Mutating a helical minibinder against an ECF sigma factor

The starting design is a 73-residue minibinder with three helices, all of which touch its target, an RNA polymerase sigma-70 factor of the ECF subfamily from Parapedobacter. The structures and binding changes described here are computed predictions, not measurements.

Target sequence: MQRNATLNDQMLMERLRKGDEVAFATLYDRYWPILFRQARRLLQDEDEIRDVLQDTFATLWEKAYTIEPTISLSAYLHALVRNRILNMFLRSKVKDKYLASLAHFSDQVEASADFAIREKQMAQRIEEEVNQLPEKMREVFELSRKDSLSYNEIAGKLHISQNTVKKQISNAIRQLRLKLGIF

Starting design: SRAERLREELAEIMRIAQEYEAERGGDPDFQDDIDALRDRMLELARTIDDNEEAAELASDVQDALAFLRVAYR

Computed backbone of the complex, before any changes:
Amino acid sequence: MQRNATLNDQMLMERLRKGDEVAFATLYDRYWPILFRQARRLLQDEDEIRDVLQDTFATLWEKAYTIEPTISLSAYLHALVRNRILNMFLRSKVKDKYLASLAHFSDQVEASADFAIREKQMAQRIEEEVNQLPEKMREVFELSRKDSLSYNEIAGKLHISQNTVKKQISNAIRQLRLKLGIF
Amino acid sequence: SRAERLREELAEIMRIAQEYEAERGGDPDFQDDIDALRDRMLELARTIDDNEEAAELASDVQDALAFLRVAYR
């Protein structure tokens, strides 16, 4: 049942990549109310919501060719809406700051340096947790991250399928995320 | 101010996330994680001036981006 709905999106996207306006209209009608509900959780002004959604669908029309067939169209459209709304919040507040606080320009440099320190600390935490992963999962993860091997190269080296390598990497990342308290 | 600094950091985080999404498109696990990061960024951006927990939320967002950059490297 779910697979049939997903194939319908994929078929419409293939037609959209060829400029099929009927396919676009179908996707527009399918997703507009869903995306409107998403945007309304964050925005009160319906004119702003309509602008976000219009920009989202304009992007879909212009960029359909660039969307990989394996990416969920629903996930892609929700991300465009989230990104647009986030930009609206940040631009509105940053504009007010910029006009009022030109003397505070150095604060941006300090924030960037703080993030680099966080990356270094996160790398240490990940390394510690990688040592505690199940052996096969750890081996696959380290070959990918420390030795920079492609999934294909790892599959050949360990005599397992590429799908198994992908699954082991996915499981390792999920376990690391949970152990480190990342969402 | 601290809220203004956090907004600048979120803008930078968003740019980095967009670059990673362009590089990693087609990986559903990465997409789920980047989407979760964006949801937390939206929550922080919406509440940054009015939420005394903003520093903790900002730390969570920065840790999540750092995780994504290291784990999906």
């Amino acid at each position: 049942m779910q697979r049939n709905a997903t194939l319908n999106d994929q078929m419409l996207m293939e037609r959209l990549r060829k400029g099929d306006e009927v396919a676009f209209a179908t996707l527009y009608d399918r997703y507009w109310p869903i995306l409107f509900r998403q945007a309304r959780r964050l925005l009160q002004d319906e004119d702003e919501i309509r602008d976000v959604l219009q920009d989202t669908f304009a992007t879909l029309w212009e960029k359909a060719y660039t969307i990989e067939p394996t990416i969920s169209l629903s996930a892609y459209l929700h991300a465009l809406v989230r990104n647009r709304i986030l930009n609206m919040f940040l631009r509105s507040k940053v504009k007010d700051k910029y006009l009022a606080s030109l003397a505070h320009f150095s604060d941006q440099v300090e924030a960037s340096a703080d993030f680099a320190i966080r990356e270094k600390q996160m790398a240490q935490r990940i390394e510690e947790e990688v040592n505690q992963l199940p052996e096969k999962m750890r081996e696959v993860f380290e070959l990918s991250r420390k030795d920079s091997l492609s999934y294909n190269e790892i599959a050949g080296k360990l005599h397992i399928s590429q799908n198994t390598v992908k699954k082991q990497i996915s499981n390792a990342i999920r376990q690391l995320r949970l152990k480190l308290g990342i969402f | 101010s601290r809220a203004e600094r956090l907004r600048e950091e979120l803008a930078e985080i968003m740019r980095i996330a967009q670059e990673y999404e362009a590089e990693r498109g087609g990986d559903p696990d990465f997409q789920d994680d980047i989407d979760a990061l964006r949801d937390r960024m939206l929550e922080l951006a919406r509440t940054i001036d009015d939420n005394e927990e903003a520093a903790e939320l900002a730390s969570d967002v920065q840790d999540a981006l750092a995780f994504l950059r290291v784990a999906y490297r």

The binder's first helix lies along target residues Leu86 to Val94. Its second sets Leu42 against target Ile85, Leu86 and Phe89, and offers aspartates to target Arg82 and Arg177. Its third meets target Phe115 and Arg118 and places Phe67 among mostly hydrophobic target side chains. This design is the first running best, on which variants are built and against which they are judged.

The first variant changes serine 1 to histidine, at a binder loop position with no steady hold on the target. Predicted binding is much weaker. The variant has no reliable placement on the target, and the original contacts do not explain why.

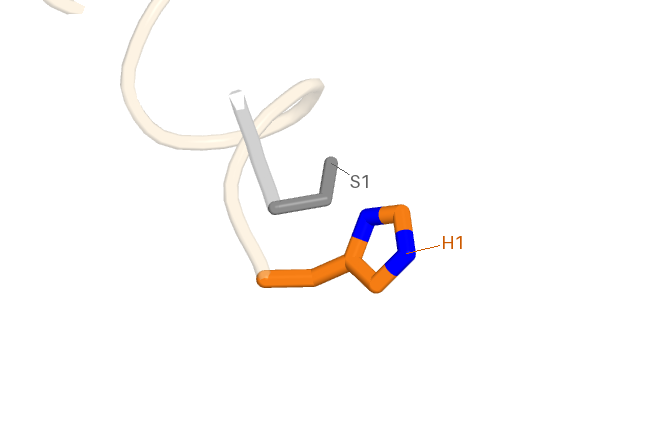
Serine 1 to histidine, with no target residue near enough to draw; close-ups show the old side chain in gray, the new one in orange and target residues in blue. Dashes in these pictures mark polar contacts in a single prediction; the text goes by what most predictions agree on, which may be fewer bonds.

Next comes serine 59 to glutamate in the third helix, where the serine hydrogen bonds to target Arg118. The result is weaker predicted binding. Glutamate forms a salt bridge with Arg118, but the binder shifts, its Leu37 leaving target Phe183 and its Ala66 leaving target Phe115. The charge pair may be worth less than the packing it displaces.

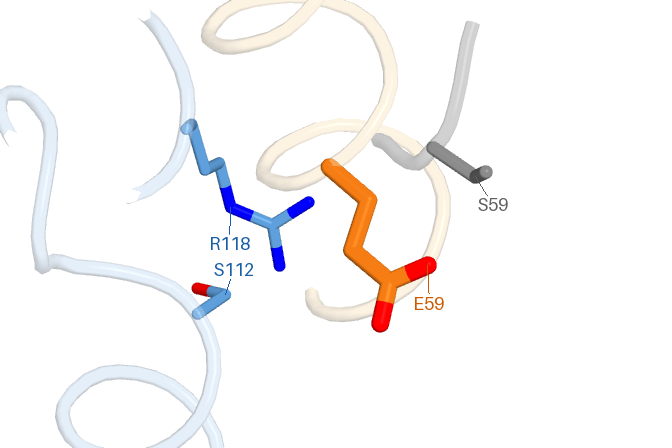
Serine 59 to glutamate, with target Ser112 and Arg118.

Three mutations in the third helix follow together: leucine 57 to arginine, alanine 58 to leucine and phenylalanine 67 to leucine. Of these, only Phe67 steadily touches the target, nestling among its Met122, Ile126, Ile173, Leu176, Arg177, Leu180 and Ile182. Predicted binding weakens sharply, and no dependable arrangement emerges. Leucine may be too small for that pocket, although the other mutations could also disturb the binder's fold.

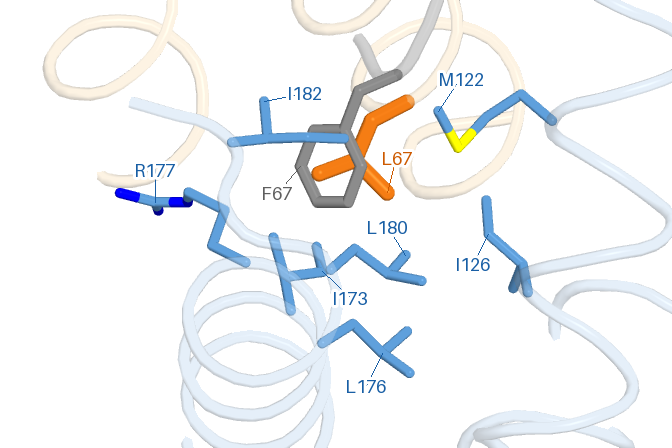
Phenylalanine 67 to leucine, among target residues including Met122, Ile126, Ile173 and Leu180.

Arginine 38 to glutamate reverses a charge in the second helix, where the arginine rests against target Asn83 and hydrogen bonds to it. Binding is predicted to be weaker. The glutamate finds no lasting partner and the binder sits differently, suggesting that a contact from this position helps locate it.

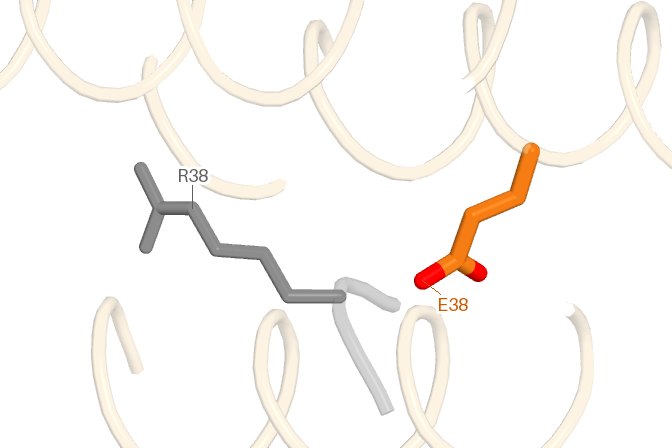
Arginine 38 to glutamate, with the old binder laid onto the new pose and no target residue close enough to draw.

Alanine 66 to phenylalanine enlarges a third-helix residue that touches target Phe115, Glu119 and Met122. This variant has weaker predicted binding, and its placement is uncertain. Alanine lets helices approach closely, so a likely reason is that there is no room for a ring.

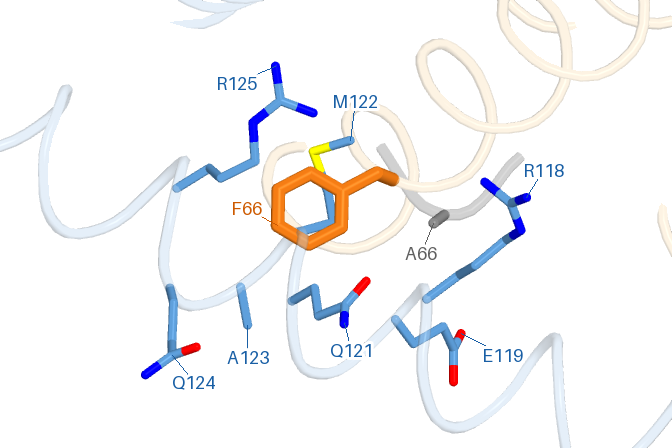
Alanine 66 to phenylalanine, overlaid on the earlier pose near target Arg118, Glu119 and Met122.

Another variant combines alanine 36 to phenylalanine, leucine 42 to valine and phenylalanine 67 to isoleucine. Binder Ala36 touches target Phe183, binder Leu42 meets the target's own Leu42 along with its Arg82, Ile85, Leu86 and Phe89, and binder Phe67 occupies the hydrophobic pocket. Predicted binding is far weaker, with no trustworthy pose. Valine and isoleucine branch near the backbone and may fit these sites poorly, but no single mutation can be blamed.

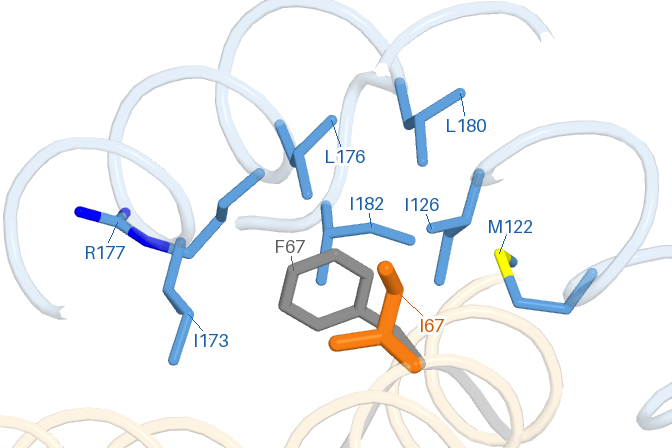
Phenylalanine 67 to isoleucine, overlaid on the earlier pose among target Met122, Ile126, Leu176 and their neighbors.

Glycine 26 to tryptophan comes with leucine 42 to phenylalanine and valine 70 to arginine. The glycine, in a binder loop, only grazes target Thr70 and Ile71. The leucine covers the patch around target Leu86, and the valine lies against target Ala123 and Ile126. Much weaker binding is predicted, and the complex cannot be placed with confidence. A charge facing nonpolar residues, crowding at position 42 and loss of a flexible glycine are all plausible causes.

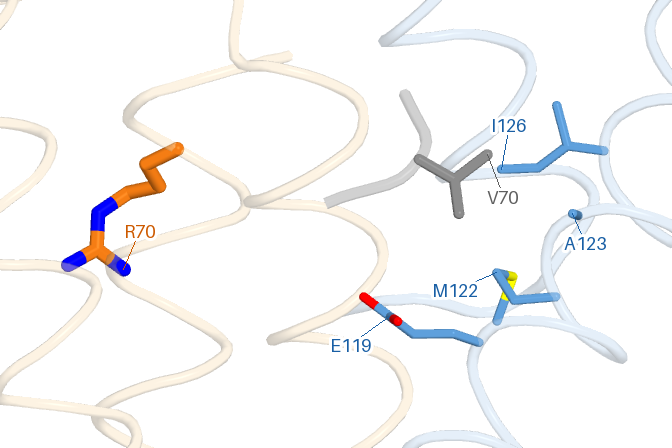
Valine 70 to arginine, overlaid on the earlier pose with target Glu119, Met122, Ala123 and Ile126.

The next mutations are arginine 40 to leucine, alanine 45 to glutamine and tyrosine 72 to phenylalanine. The original residues touch target Phe183, Phe89 and Ile173, respectively. Predicted binding becomes far weaker. There is no reliable structure to explain this, though glutamine may be too long and polar for the spot where alanine meets an aromatic ring.

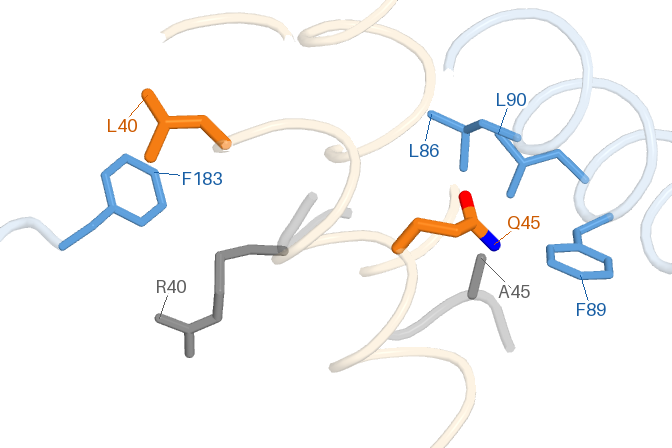
Arginine 40 to leucine and alanine 45 to glutamine, overlaid on the earlier pose with target Leu86, Phe89, Leu90 and Phe183.

One mutation in each helix follows: arginine 7 to alanine, arginine 38 to phenylalanine and alanine 64 to tyrosine. Binder Arg7 lies against target Leu90 and the like-charged Lys93, Arg38 bonds to target Asn83, and Ala64 touches target Phe183. Predicted binding is about the same, so the running best stays. In a shifted pose, the new alanine, phenylalanine and tyrosine meet target Phe89, Phe115 and Ile182, respectively. Binder Asp29, Asp33 and Asp35 lose their polar links to target Ser170, Arg177 and Arg82, which may cancel the gain in packing.

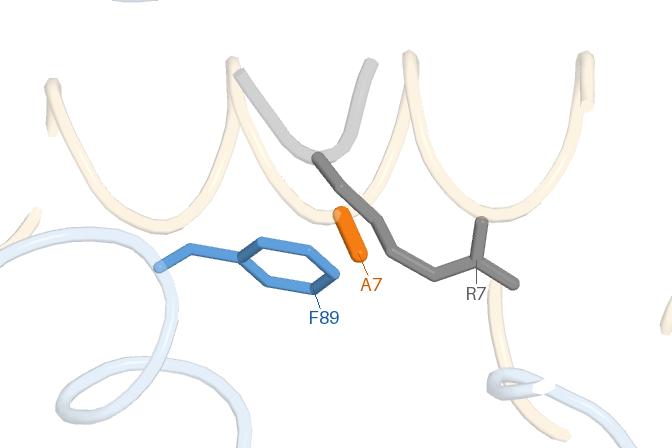
Arginine 7 to alanine beside target Phe89, with the old binder laid onto the new pose.

Arginine 7 to serine, on its own, shortens the side chain that reaches target Leu90 and Lys93. Here predicted binding is weaker. Serine makes no steady contact, and the binder moves, gaining contacts near its amino terminus while its Ala66 and Arg69 part from target Phe115. Relieving a like-charge pairing apparently does not repay the lost packing.

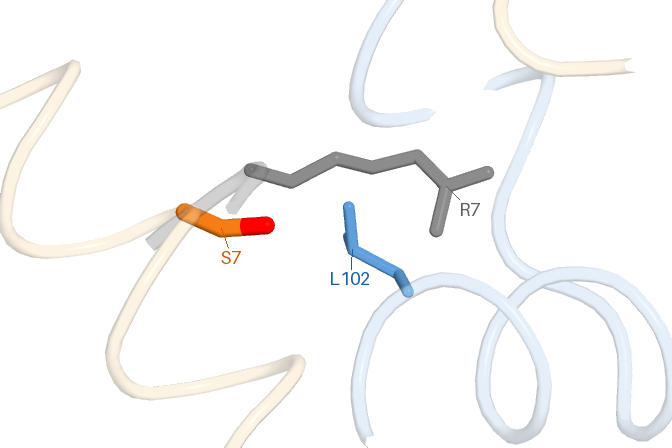
Arginine 7 to serine near target Leu102, with the old binder laid onto the new pose.

Glutamate 8 to proline is combined with leucine 42 to tryptophan and phenylalanine 67 to serine. The glutamate touches target Val94, while the other two sit in the hydrophobic sites around target Leu86 and Ile126. Binding is predicted to be much weaker, with no well-defined pose. Each mutation could contribute: proline disrupts helices, tryptophan is much bulkier than leucine, and serine would leave the pocket largely empty.

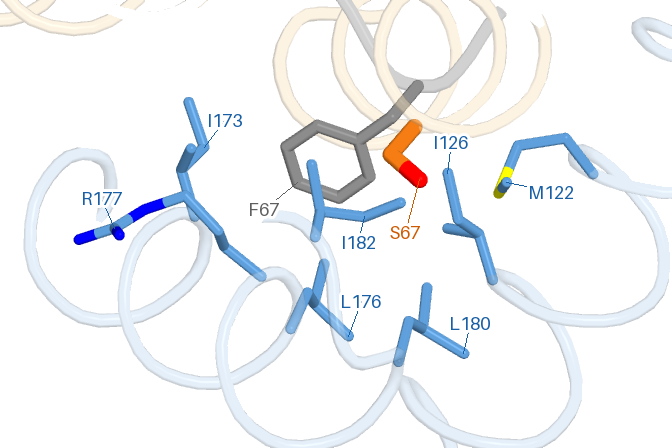
Phenylalanine 67 to serine, overlaid on the earlier pose among target Met122, Ile173, Leu180 and their neighbors.

Another set is arginine 7 to leucine, aspartate 35 to valine and glutamine 62 to arginine. The old arginine touches target Leu90 and Lys93, the aspartate pairs with target Arg82, and the glutamine hydrogen bonds to target Arg118. Together they give weaker predicted binding. The binder shifts, with its Leu7 on target Leu99 and Leu102 and its Val35 on target Leu42. Binder Arg62 forms a salt bridge with target Asp114 but lies near the positive target Arg118. That repulsion may hurt, as may the loss of the bridges from binder positions 35 and 39 to target Arg82.

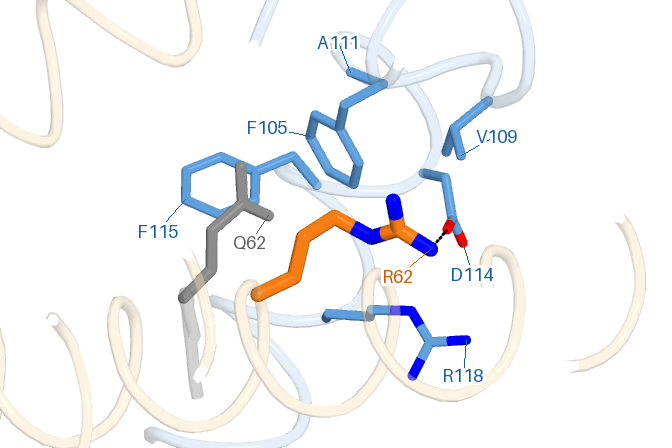
Glutamine 62 to arginine near target Asp114, Phe115 and Arg118, with the old binder laid onto the new pose.

Glutamate 4 to isoleucine, leucine 37 to phenylalanine and glutamine 62 to leucine are tried together. The glutamate has no regular partner, the old leucine touches target Phe183, and the glutamine bonds to target Arg118. Predicted binding weakens. Binder Ile4 still lacks a partner, and Phe37 and Leu62 keep the same neighbors, but a leucine side chain cannot hydrogen bond. The pose also shifts, separating binder Asp35 from target Arg82, so lost polar contacts are a plausible cause.

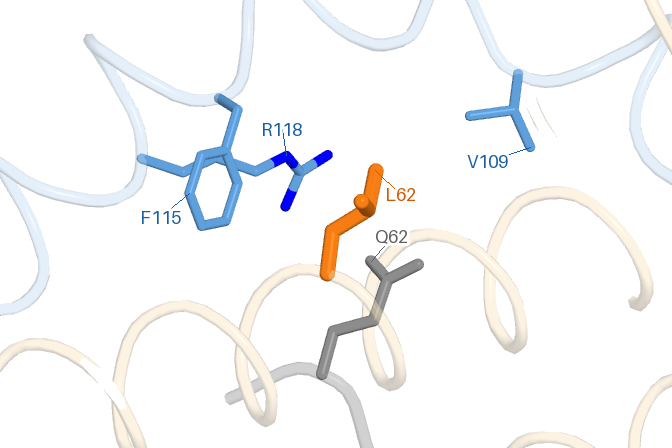
Glutamine 62 to leucine, with target Val109, Phe115 and Arg118.

The next variant joins arginine 38 to phenylalanine, alanine 58 to leucine and arginine 69 to valine. Binder Arg38 bonds to target Asn83, Ala58 has no steady contact, and Arg69 lies on target Phe115 and forms a salt bridge with target Glu119. Predicted binding is much stronger, and all three mutations carry forward into a new running best.

Binder Phe38 now rests on target Arg82 and Leu86, Leu58 stays out of the interface, and Val69 keeps the arginine's neighbors without the salt bridge. The first helix gains contacts, with Ile16 on target Phe115, Gln18 on target Asn83 and Glu21 paired with target Arg82, which binder Asp39 releases. The new ring may extend the hydrophobic patch around binder Leu42. It cannot take sole credit, however, since the same mutation in different company leaves predicted binding about level.

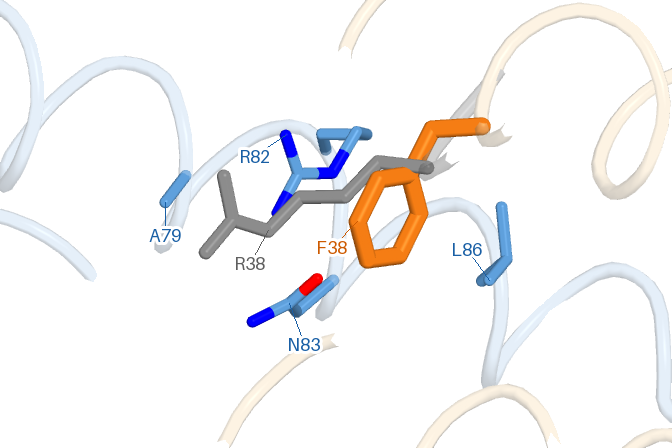
Arginine 38 to phenylalanine, with target Ala79, Arg82, Asn83 and Leu86.

On this new background, glutamate 12 to threonine alters a first-helix residue that only brushes target Ala111. Stronger binding is predicted, and the mutation joins the running best. Threonine makes just a glancing contact with target Ser112, so the contacts leave the gain unexplained.

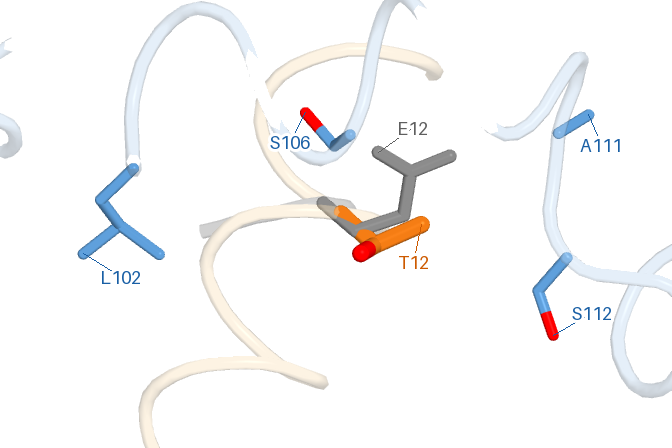
Glutamate 12 to threonine, with target Leu102, Ser106, Ala111 and Ser112.

Methionine 14 to glutamine is then combined with alanine 71 to isoleucine and tyrosine 72 to phenylalanine. The methionine lies across target Leu86, Asn87 and Leu90. The alanine and tyrosine both touch target Ile173, and the alanine's backbone hydrogen bonds to target Arg145. Predicted binding is far weaker than for the running best. In a shifted pose, binder Gln14 meets target Phe183 instead, and Phe72 stays on target Ile173. Binder Ile71 also reaches target Ile126 and Phe141 but loses the hydrogen bond. That loss, along with the methionine's packing, may outweigh the new contacts.

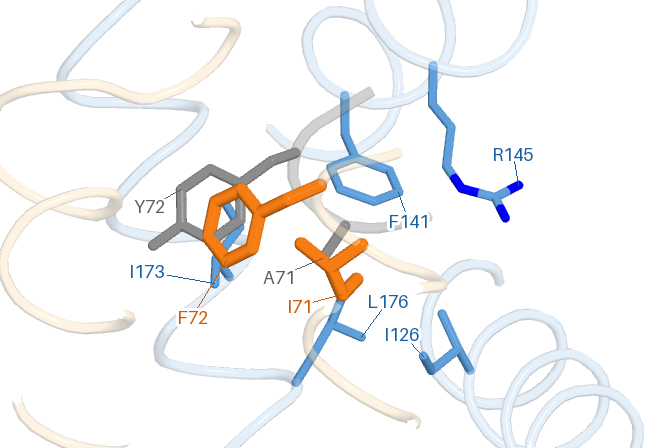
Alanine 71 to isoleucine and tyrosine 72 to phenylalanine, with target Ile126, Phe141, Arg145, Ile173 and Leu176.

The best design overall carries glutamate 12 to threonine, arginine 38 to phenylalanine, alanine 58 to leucine and arginine 69 to valine. Its predicted binding is much stronger than the starting design's, and its interface is modelled with confidence.

Final design: SRAERLREELATIMRIAQEYEAERGGDPDFQDDIDALFDRMLELARTIDDNEEAAELLSDVQDALAFLVVAYR

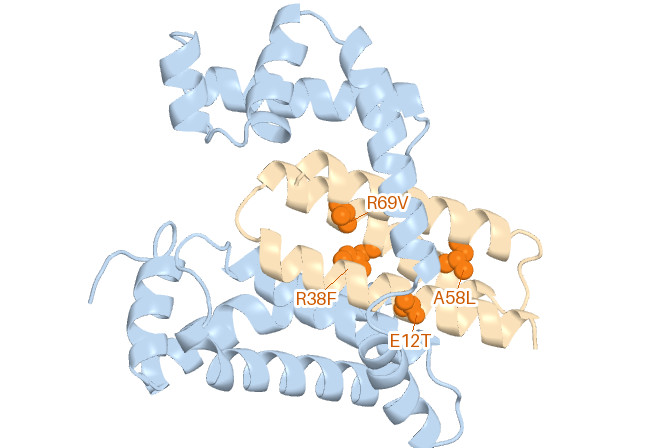
The final complex, with the target pale blue, the binder pale orange and side chains that differ from the start as orange spheres.

The predictions favor a binder with hydrophobic anchors at two sites: Phe67, flanked by Val70, at the pocket around target Met122, Ile126 and Ile173, and Leu42, with Met14 and Phe38, around target Leu86. Every variant replacing binder Leu42 or Phe67 fares much worse, though neither is changed alone. Binder Phe38 is favored as a set with Leu58 and Val69, and threonine is preferred to glutamate at position 12.

Around the anchors, the predictions favor keeping polar partners: binder Ser59, Gln62 and Asp63 for target Arg118, binder Glu21 and Asp35 for target Arg82, and binder Asp33 for target Arg177. They disfavor a bulky ring in place of binder Ala66, glutamate at position 38 or 59, serine at 7 and, for unclear reasons, histidine at 1. They also caution against buying a new salt bridge with a shift that breaks packing elsewhere.